A helical minibinder against a DUF86 domain-containing protein

The surface covered by the binder lay across several helices and their connecting loops in a DUF86 domain-containing protein from Pseudomonadota. It offered a turn with accessible backbone groups, a neighbouring hydrophobic patch, and a border of charged side chains.

The target sequence was: MSDSRLPQYLDEMRRAADNARDFVSGMSLDAFRLDKRTQQAVAMSIIIIGEAATQIMDRYQAFTEAHSDWHWLAMRGMRNRIAHSYFTIDMKIVWTTVQTEIPEILSQLNAISE

The starting design, a minibinder of 76 residues, was: PSEEEIAEIAKQAAKKAAKKAQKKAEKEIKKKAYLSPAPYLKKQLKYALKLYKKADTEDMALFVQDVVDDILSQLQ

A model of the two together, with the target as the first chain:
């Protein structure tokens, strides 16, 4: 049966991941710690990724299980951590997410598109 | 102590706390080991336990603990 919302959630995830990567392009961790505008933009991108992942997990379990190598629960957990603790969170965890998880997410998304 | 020395002490304390949390999580998982977790949950758990080894801040350790707690809640 054709699924009308899954492509939309995957596209939202891809666009947010592309944005997060682009926002920190050429930036050091030290520069990131001083750039509140970029911090907020990246944090929102991660929240969007985690929300899209949550919707896919809730509504498209077959897809989630077929792609069990994707870090679904980590994506949900990071969104929840940022949403509940943004003003106290160490921006190093946000930075690390962009440096390690975002490229993997993009690689995984690219692998399912032609 | 210098700013760099203070940061290293905090980093080592966070690593120690993350390792303690990892051992506690593994004990809880072993307690529930008679359950046969779905392949999906096994893969999510494998990644979460790998994250404990990388945790060098308190926020990272708390984040990993949240992920593990989510997994444990699904094993019931």
């Amino acid at each position: 049966m054709s699924d009308s919302r899954l492509p939309q959630y995957l596209d939202e995830m891809r666009r947010a991941a592309d944005n997060a990567r682009d926002f920190v392009s050429g930036m050091s961790l030290d520069a990131f710690r001083l750039d509140k505008r970029t911090q907020q933009a990246v944090a929102m991108s991660i929240i969007i990724i985690g929300e899209a992942a949550t919707q896919i997990m809730d509504r498209y379990q077959a897809f989630t299980e077929a792609h069990s190598d994707w870090h679904w629960l980590a994506m949900r957990g990071m969104r929840n951590r940022i949403a509940h603790s943004y003003f106290t969170i160490d921006m190093k965890i946000v930075w690390t997410t962009v440096q390690t998880e975002i490229p993997e997410i993009l690689s995984q998304l690219n692998a399912i598109s032609e | 102590p210098s700013e760099e020395e203070i940061a290293e002490i905090a980093k080592q304390a966070a690593k120690k706390a993350a390792k303690k949390a990892q051992k506690k999580a593994e004990k809880e998982i072993k307690k529930k080991a008679y359950l046969s977790p779905a392949p999906y949950l096994k893969k999510q758990l494998k990644y979460a336990l790998k994250l404990y080894k990388k945790a060098d801040t308190e926020d990272m350790a708390l984040f990993v603990q949240d992920v593990v707690d989510d997994i444990l809640s699904q094993l019931q």

All structures and changes in binding described here were computed predictions, and none was measured.

The binder's second helix lay against the turn. There Q44 hydrogen-bonded to the backbone of target S68, W70, W72 and L73, flanked by binder Y40, K43 and Y47. The third helix laid M60, F63, V67 and I71 over the patch formed by target L73, A74, G77, M78 and I93. At the border, binder D56, D66 and D70 paired with target K92, R81 and R76, respectively. Each variant was made from the best design so far, the incumbent, and compared with it.

In predicted binding, the A18V/K43N/F63L variant was improved. On the third helix, F63 had rested against target A74, G77, M78 and I93; the smaller leucine kept G77 and M78 and reached R81, while binder D70 settled against target L73. N43 preserved the lysine's hydrogen bond to target S68, and position 18, in the first helix, stayed outside the interface. Leucine may have fitted the patch better, but its effect was not isolated. All three mutations were carried forward.

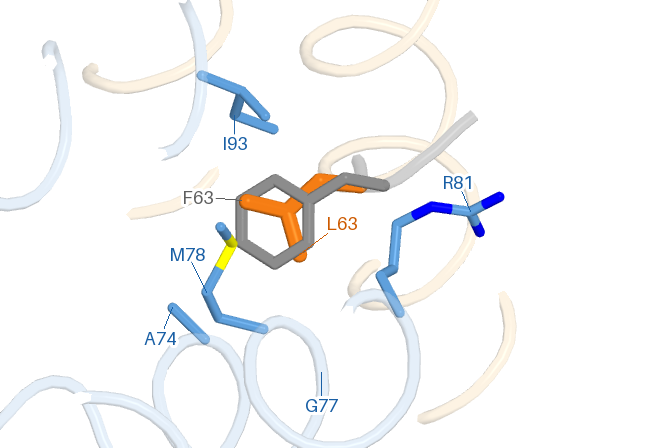
F63L is shown with target A74, G77, M78, R81 and I93, with the old side chain in gray, the new one in orange and target residues in blue. Here and below, any dashes link polar atoms that lie close in one sampled model; only those that persist from model to model count as bonds in the text.

The reading on Y34G/P37N was a large predicted gain in affinity. Neither loop position had held a steady contact before. Afterwards N37 grazed target E65, and binder Y40 also met E65, while binder Y47 lost its packing against target E101. Such small changes hardly explained the gain, although adding glycine and removing proline may have let the loop seat the second helix better. This variant became the incumbent.

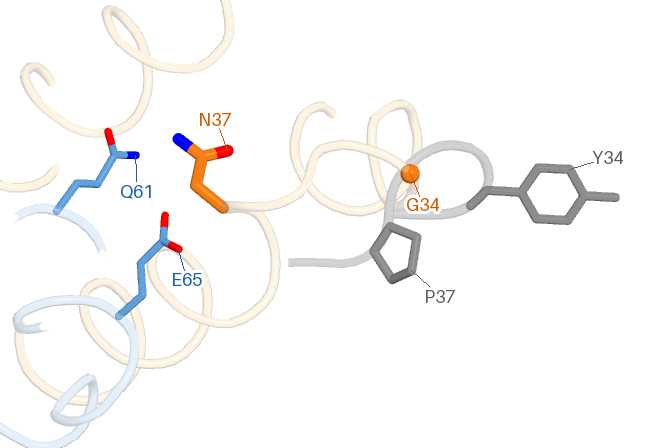
P37N and Y34G are shown near target Q61 and E65, with the old binder laid onto the new pose.

For Q44N/V67A, the computed verdict was a greatly impaired binder. Q44 had bonded to the backbone of the target's turn and V67 had covered target L73 and A74, but the variant could not be placed reliably. Asparagine keeps the amide on a shorter arm and alanine buries less surface, so either shortening could have been responsible.

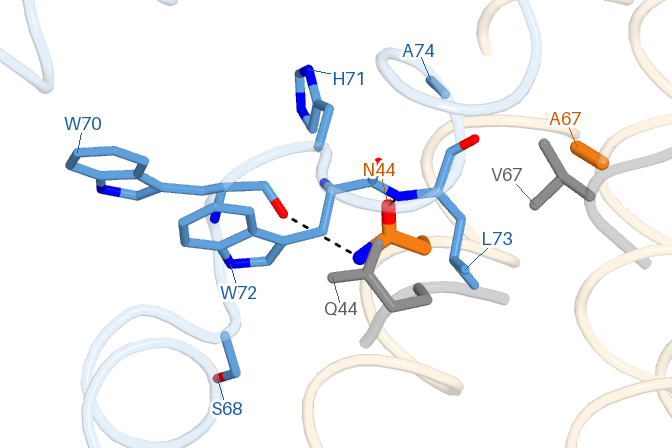
Q44N and V67A are shown with target S68, W70, H71, W72, L73 and A74.

The predicted change in binding for Q74F was a large decrease. Near the end of the third helix, the glutamine had brushed target L73 and R76, whereas the phenylalanine found no lasting partner. Binder L51 gained contact with target E101, but binder Y40 and V67 drew away from target E65 and A74. The ring seemed to disturb the wider fit without adding a contact of its own.

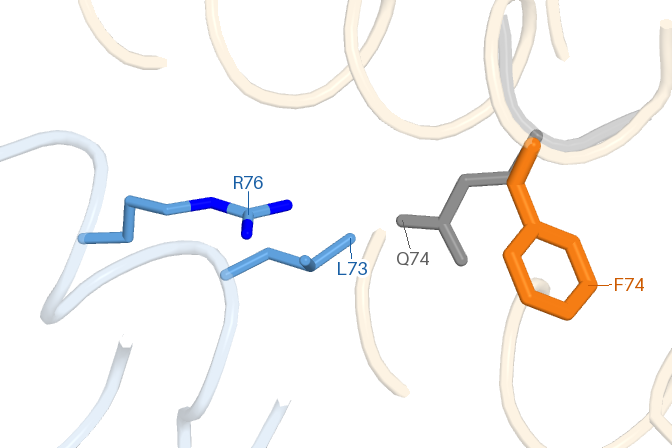
Q74F is shown with target L73 and R76.

On evaluation, D59M/V67F was expected to bind far more weakly than the incumbent. Early in the third helix, D59 had lain against target I89 and I93 and hydrogen-bonded to the backbone of D90; methionine kept only I93. F67 still covered target L73 and A74, but binder L62 and L63 lost their packing on target R81 and G77. Both a missing polar anchor and crowding by the ring were plausible causes.

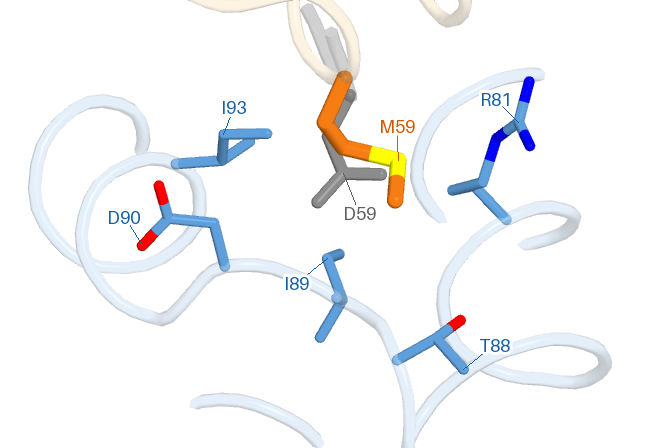
D59M is shown with target R81, T88, I89, D90 and I93.

Binding was modelled for D59E, which neither helped nor hurt appreciably. Glutamate stayed against target I89 and I93 and exchanged the backbone hydrogen bond for a salt bridge to target R81. Elsewhere, binder D56 lost its pairing with target K92, while binder K54 paired with target E101. The gains and losses apparently balanced, and the incumbent kept D59.

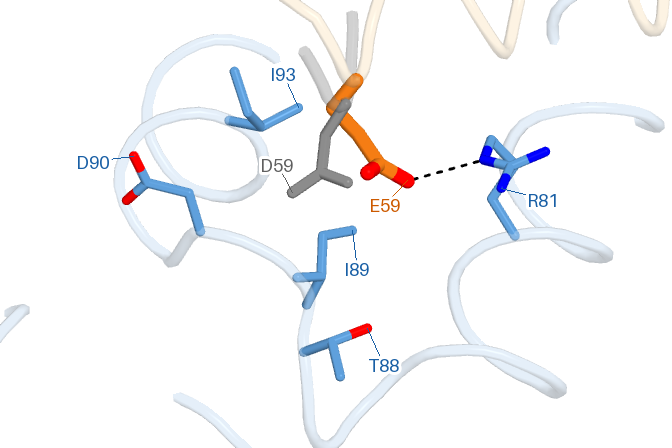
D59E is shown with target R81, T88, I89, D90 and I93.

In predicted binding, N37L/Y40F/V67S was severely impaired. No dependable arrangement of the complex emerged. The mutations removed the loop amide near target E65, took the hydroxyl from a ring lying against target T64, E65, S68 and W72, and put a polar group where valine had met target L73 and A74. Serine seemed ill suited to that nonpolar spot, although the three effects could not be separated.

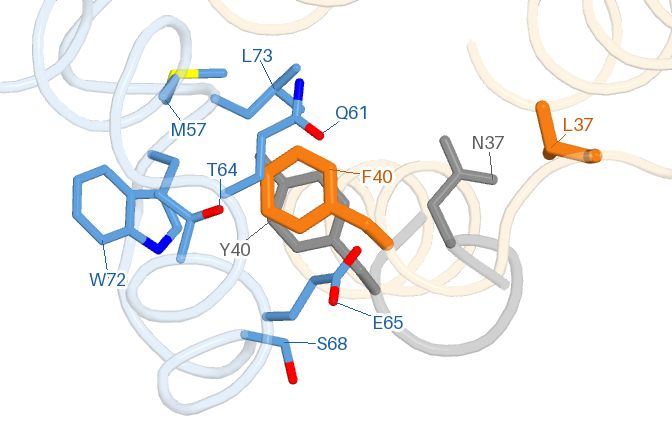
Y40F and N37L are shown with target M57, Q61, T64, E65, S68, W72 and L73.

The reading on L49K was a predicted gain in affinity. Neither residue at this second-helix position made steady contact with the target, so the contacts did not explain the result. Lysine suits a solvent-exposed helix face and may have benefited the binder's own fold. The mutation was carried forward.

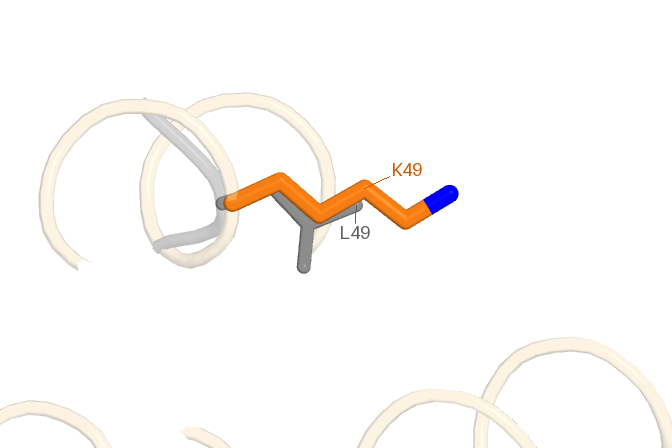
L49K is shown with no target residue close enough to be drawn.

For L51K, the computed verdict was an impaired binder. The leucine, also on the second helix, had only skimmed target A74 and E101. Lysine formed a salt bridge with E101, while binder L62 lost contact with target R81. An ion pair must repay the cost of shedding water, and this one may have been worth less than the nonpolar side chain it replaced.

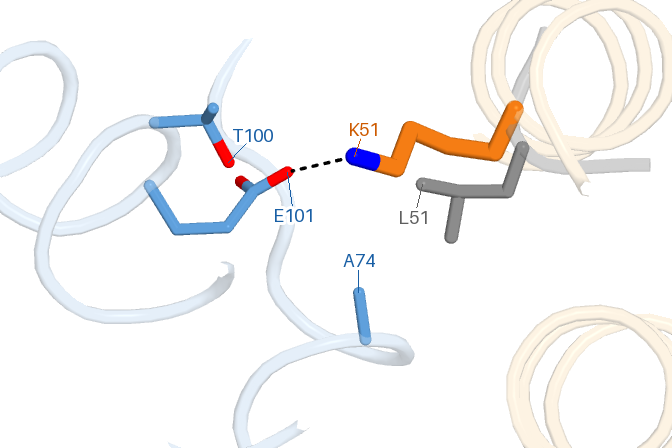
L51K is shown with target A74, T100 and E101.

The predicted change for Y47Q/L63G/D70W was a steep decrease in binding. In the incumbent, Y47 lay against target H71 and A74 and hydrogen-bonded to E101, L63 covered target G77 and M78, and D70 paired with target R76. With a ring, a hydrophobic contact and a charge removed together, the variant had no trustworthy placement, and no single cause could be assigned.

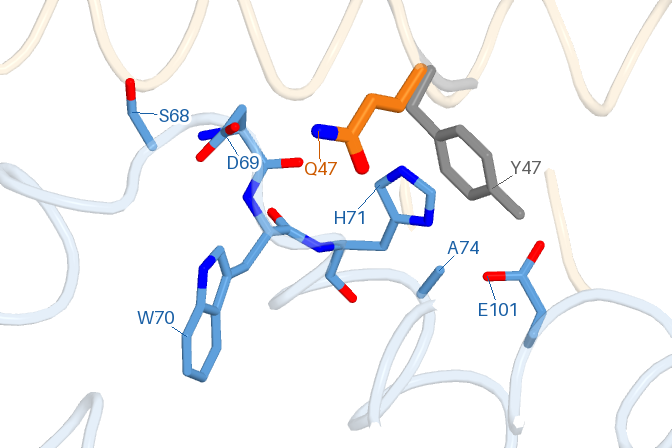
Y47Q is shown with target S68, D69, W70, H71, A74 and E101, with the variant laid onto the earlier design's pose.

On evaluation, D56R/M60F/L62I was expected to bind much more weakly than the incumbent. Reversing the charge at loop position 56 abolished the salt bridge to target K92. F60 extended the methionine's contact with target I93 to M78 and T96, and I62 stayed against target R81. On the second helix, however, Y47 lost target A74 and its hydrogen bond to E101, suggesting that the binder had shifted unfavorably.

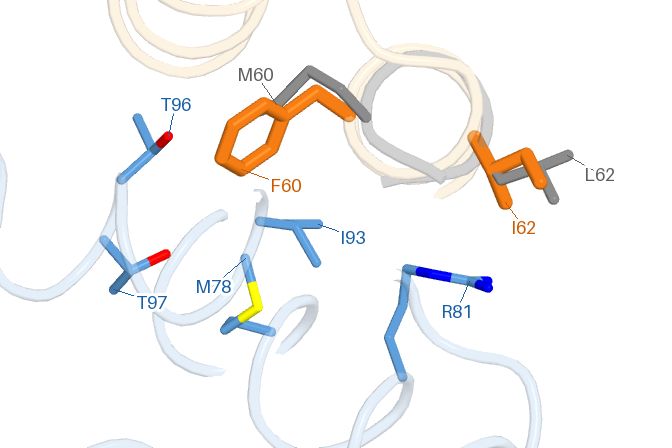
M60F and L62I are shown with target M78, R81, I93, T96 and T97.

Binding was modelled for Q44F/L63D/D66I, which hurt it badly. The binder's position became uncertain. Phenylalanine could not supply the glutamine's hydrogen bonds to the target's turn, aspartate put a charge where leucine had covered target G77 and M78, and isoleucine could not form the salt bridge to target R81. Any of these mismatches may have contributed.

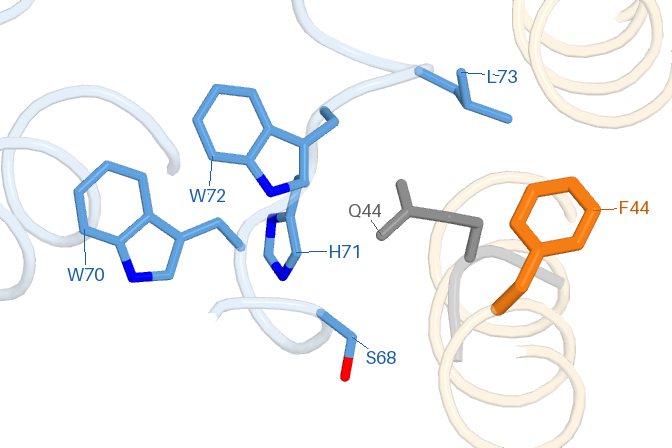
Q44F is shown with target S68, W70, H71, W72 and L73, with the variant laid onto the earlier design's pose.

In predicted binding, Q44M/D59S was greatly impaired. It too lacked a credible bound arrangement. Methionine has roughly the reach of glutamine but no amide to offer the target's backbone, and serine removed the carboxylate that had bonded to target D90. Length alone may not have sufficed at position 44, though the second mutation left this open.

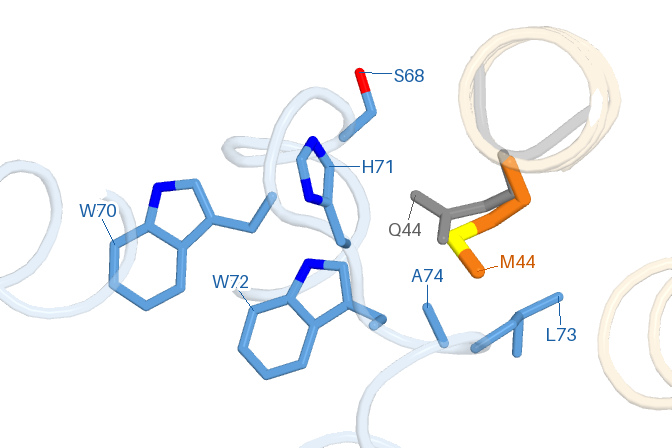
Q44M is shown with target S68, W70, H71, W72, L73 and A74, with the variant laid onto the earlier design's pose.

The reading on S36E/D59Y was a large predicted loss in affinity. In the binder's loop, E36 lost the serine's faint contact with target E65. Y59 kept target I93 and hydrogen-bonded to T97, but left I89 and D90. Binder K54 paired with target E104, while binder Y47 and D56 lost their bonds to target E101 and K92. The new contacts appeared to be poor substitutes for the old.

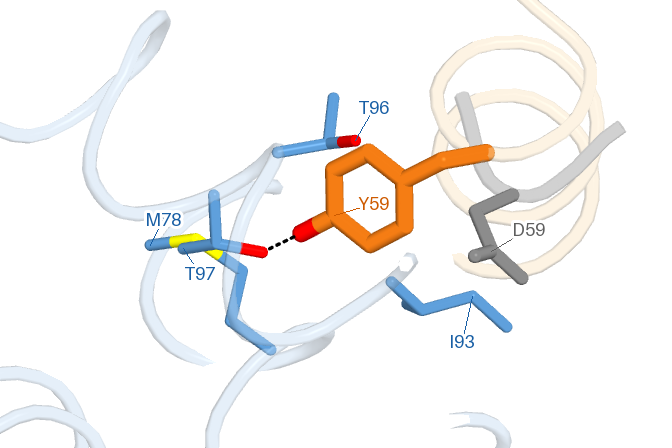
D59Y is shown with target M78, I93, T96 and T97, with the old binder laid onto the new pose.

For Q44E/D59L/L62H, the computed verdict was a severely impaired binder. No new contacts could be assigned with confidence. Glutamate has the shape of glutamine but, when charged, cannot donate hydrogen bonds to backbone carbonyls, which may have mattered at the target's turn. The variant also gave up the acid beside target D90 and the leucine against target R81, so the cause remained unresolved.

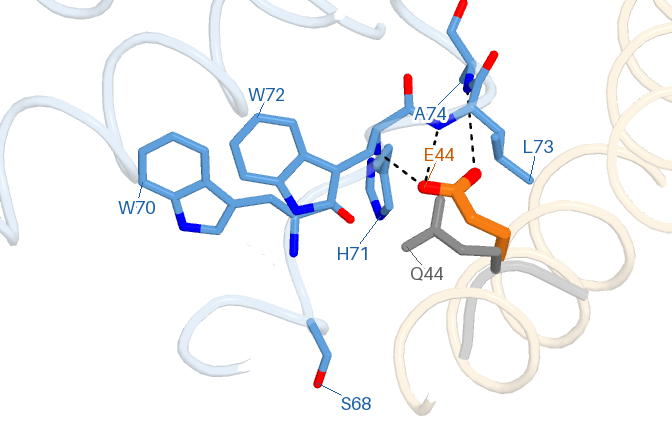
Q44E is shown with target S68, W70, H71, W72, L73 and A74.

The predicted change in binding for N37L/Y47S/M60W was a large decrease. S47 still touched target H71 but lacked the tyrosine's reach to A74 and E101. L37 lost the light contact with target E65, and W60 added target T96 to I93. Extra bulk at position 60 either failed to offset these losses or added to them.

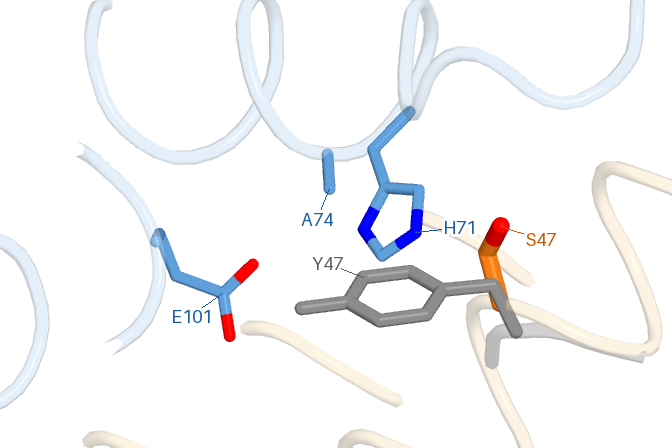
Y47S is shown with target H71, A74 and E101.

On evaluation, N43H/L51G was expected to bind far more weakly than the incumbent. Histidine stayed against target S68 without the asparagine's hydrogen bond, and glycine gave up the leucine's slight contact with target A74 and E101. Binder D59 and L63 also drew away from target I89 and G77. The lost bond, or a second helix loosened by glycine, could have accounted for the decline.

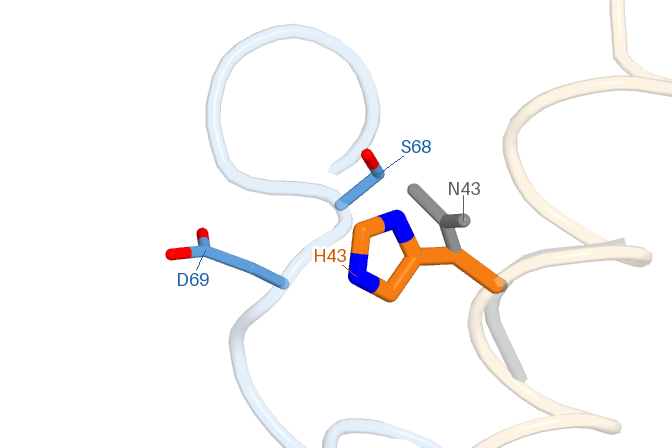
N43H is shown with target S68 and D69.

The best design overall carried A18V/Y34G/P37N/K43N/L49K/F63L. It had a confidently modelled interface and was predicted to bind far better than the start.

Its sequence was: PSEEEIAEIAKQAAKKAVKKAQKKAEKEIKKKAGLSNAPYLKNQLKYAKKLYKKADTEDMALLVQDVVDDILSQLQ

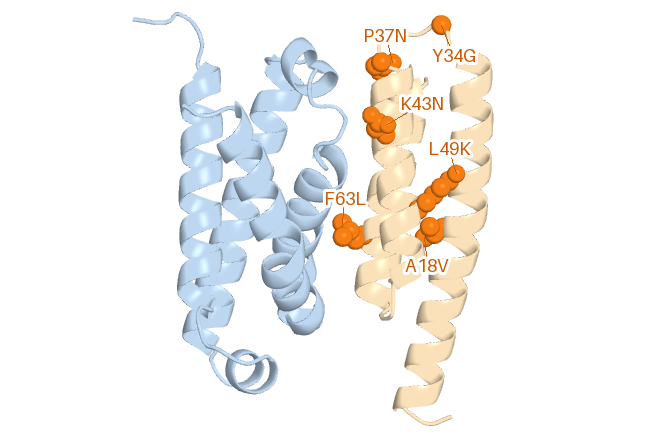
The whole final complex is shown with the target in pale blue, the binder in pale orange and the side chains that differ from the start as orange spheres.

At the target's turn, the predictions favored binder Q44, an amide able to both donate and accept backbone hydrogen bonds. Every variant that replaced it lost a reliable placement, although each carried other mutations too. Around it, the best design held tyrosines at 40 and 47 and a hydrogen-bond partner for target S68 at 43. Over the hydrophobic patch, the predictions favored moderately sized nonpolar side chains at binder positions 60, 63 and 67, with I71 alongside. Acids at 56, 66 and 70 faced the target's basic border, and either aspartate or glutamate served at 59.

Away from the main contacts, the predictions favored binder G34 together with N37, and lysine at 49. They disfavored lysine at 51 and phenylalanine at 74 individually. They also disfavored combinations that put aromatic bulk at 59, 60 or 67, shrank V67 or removed the ring of Y47, even when new contacts appeared.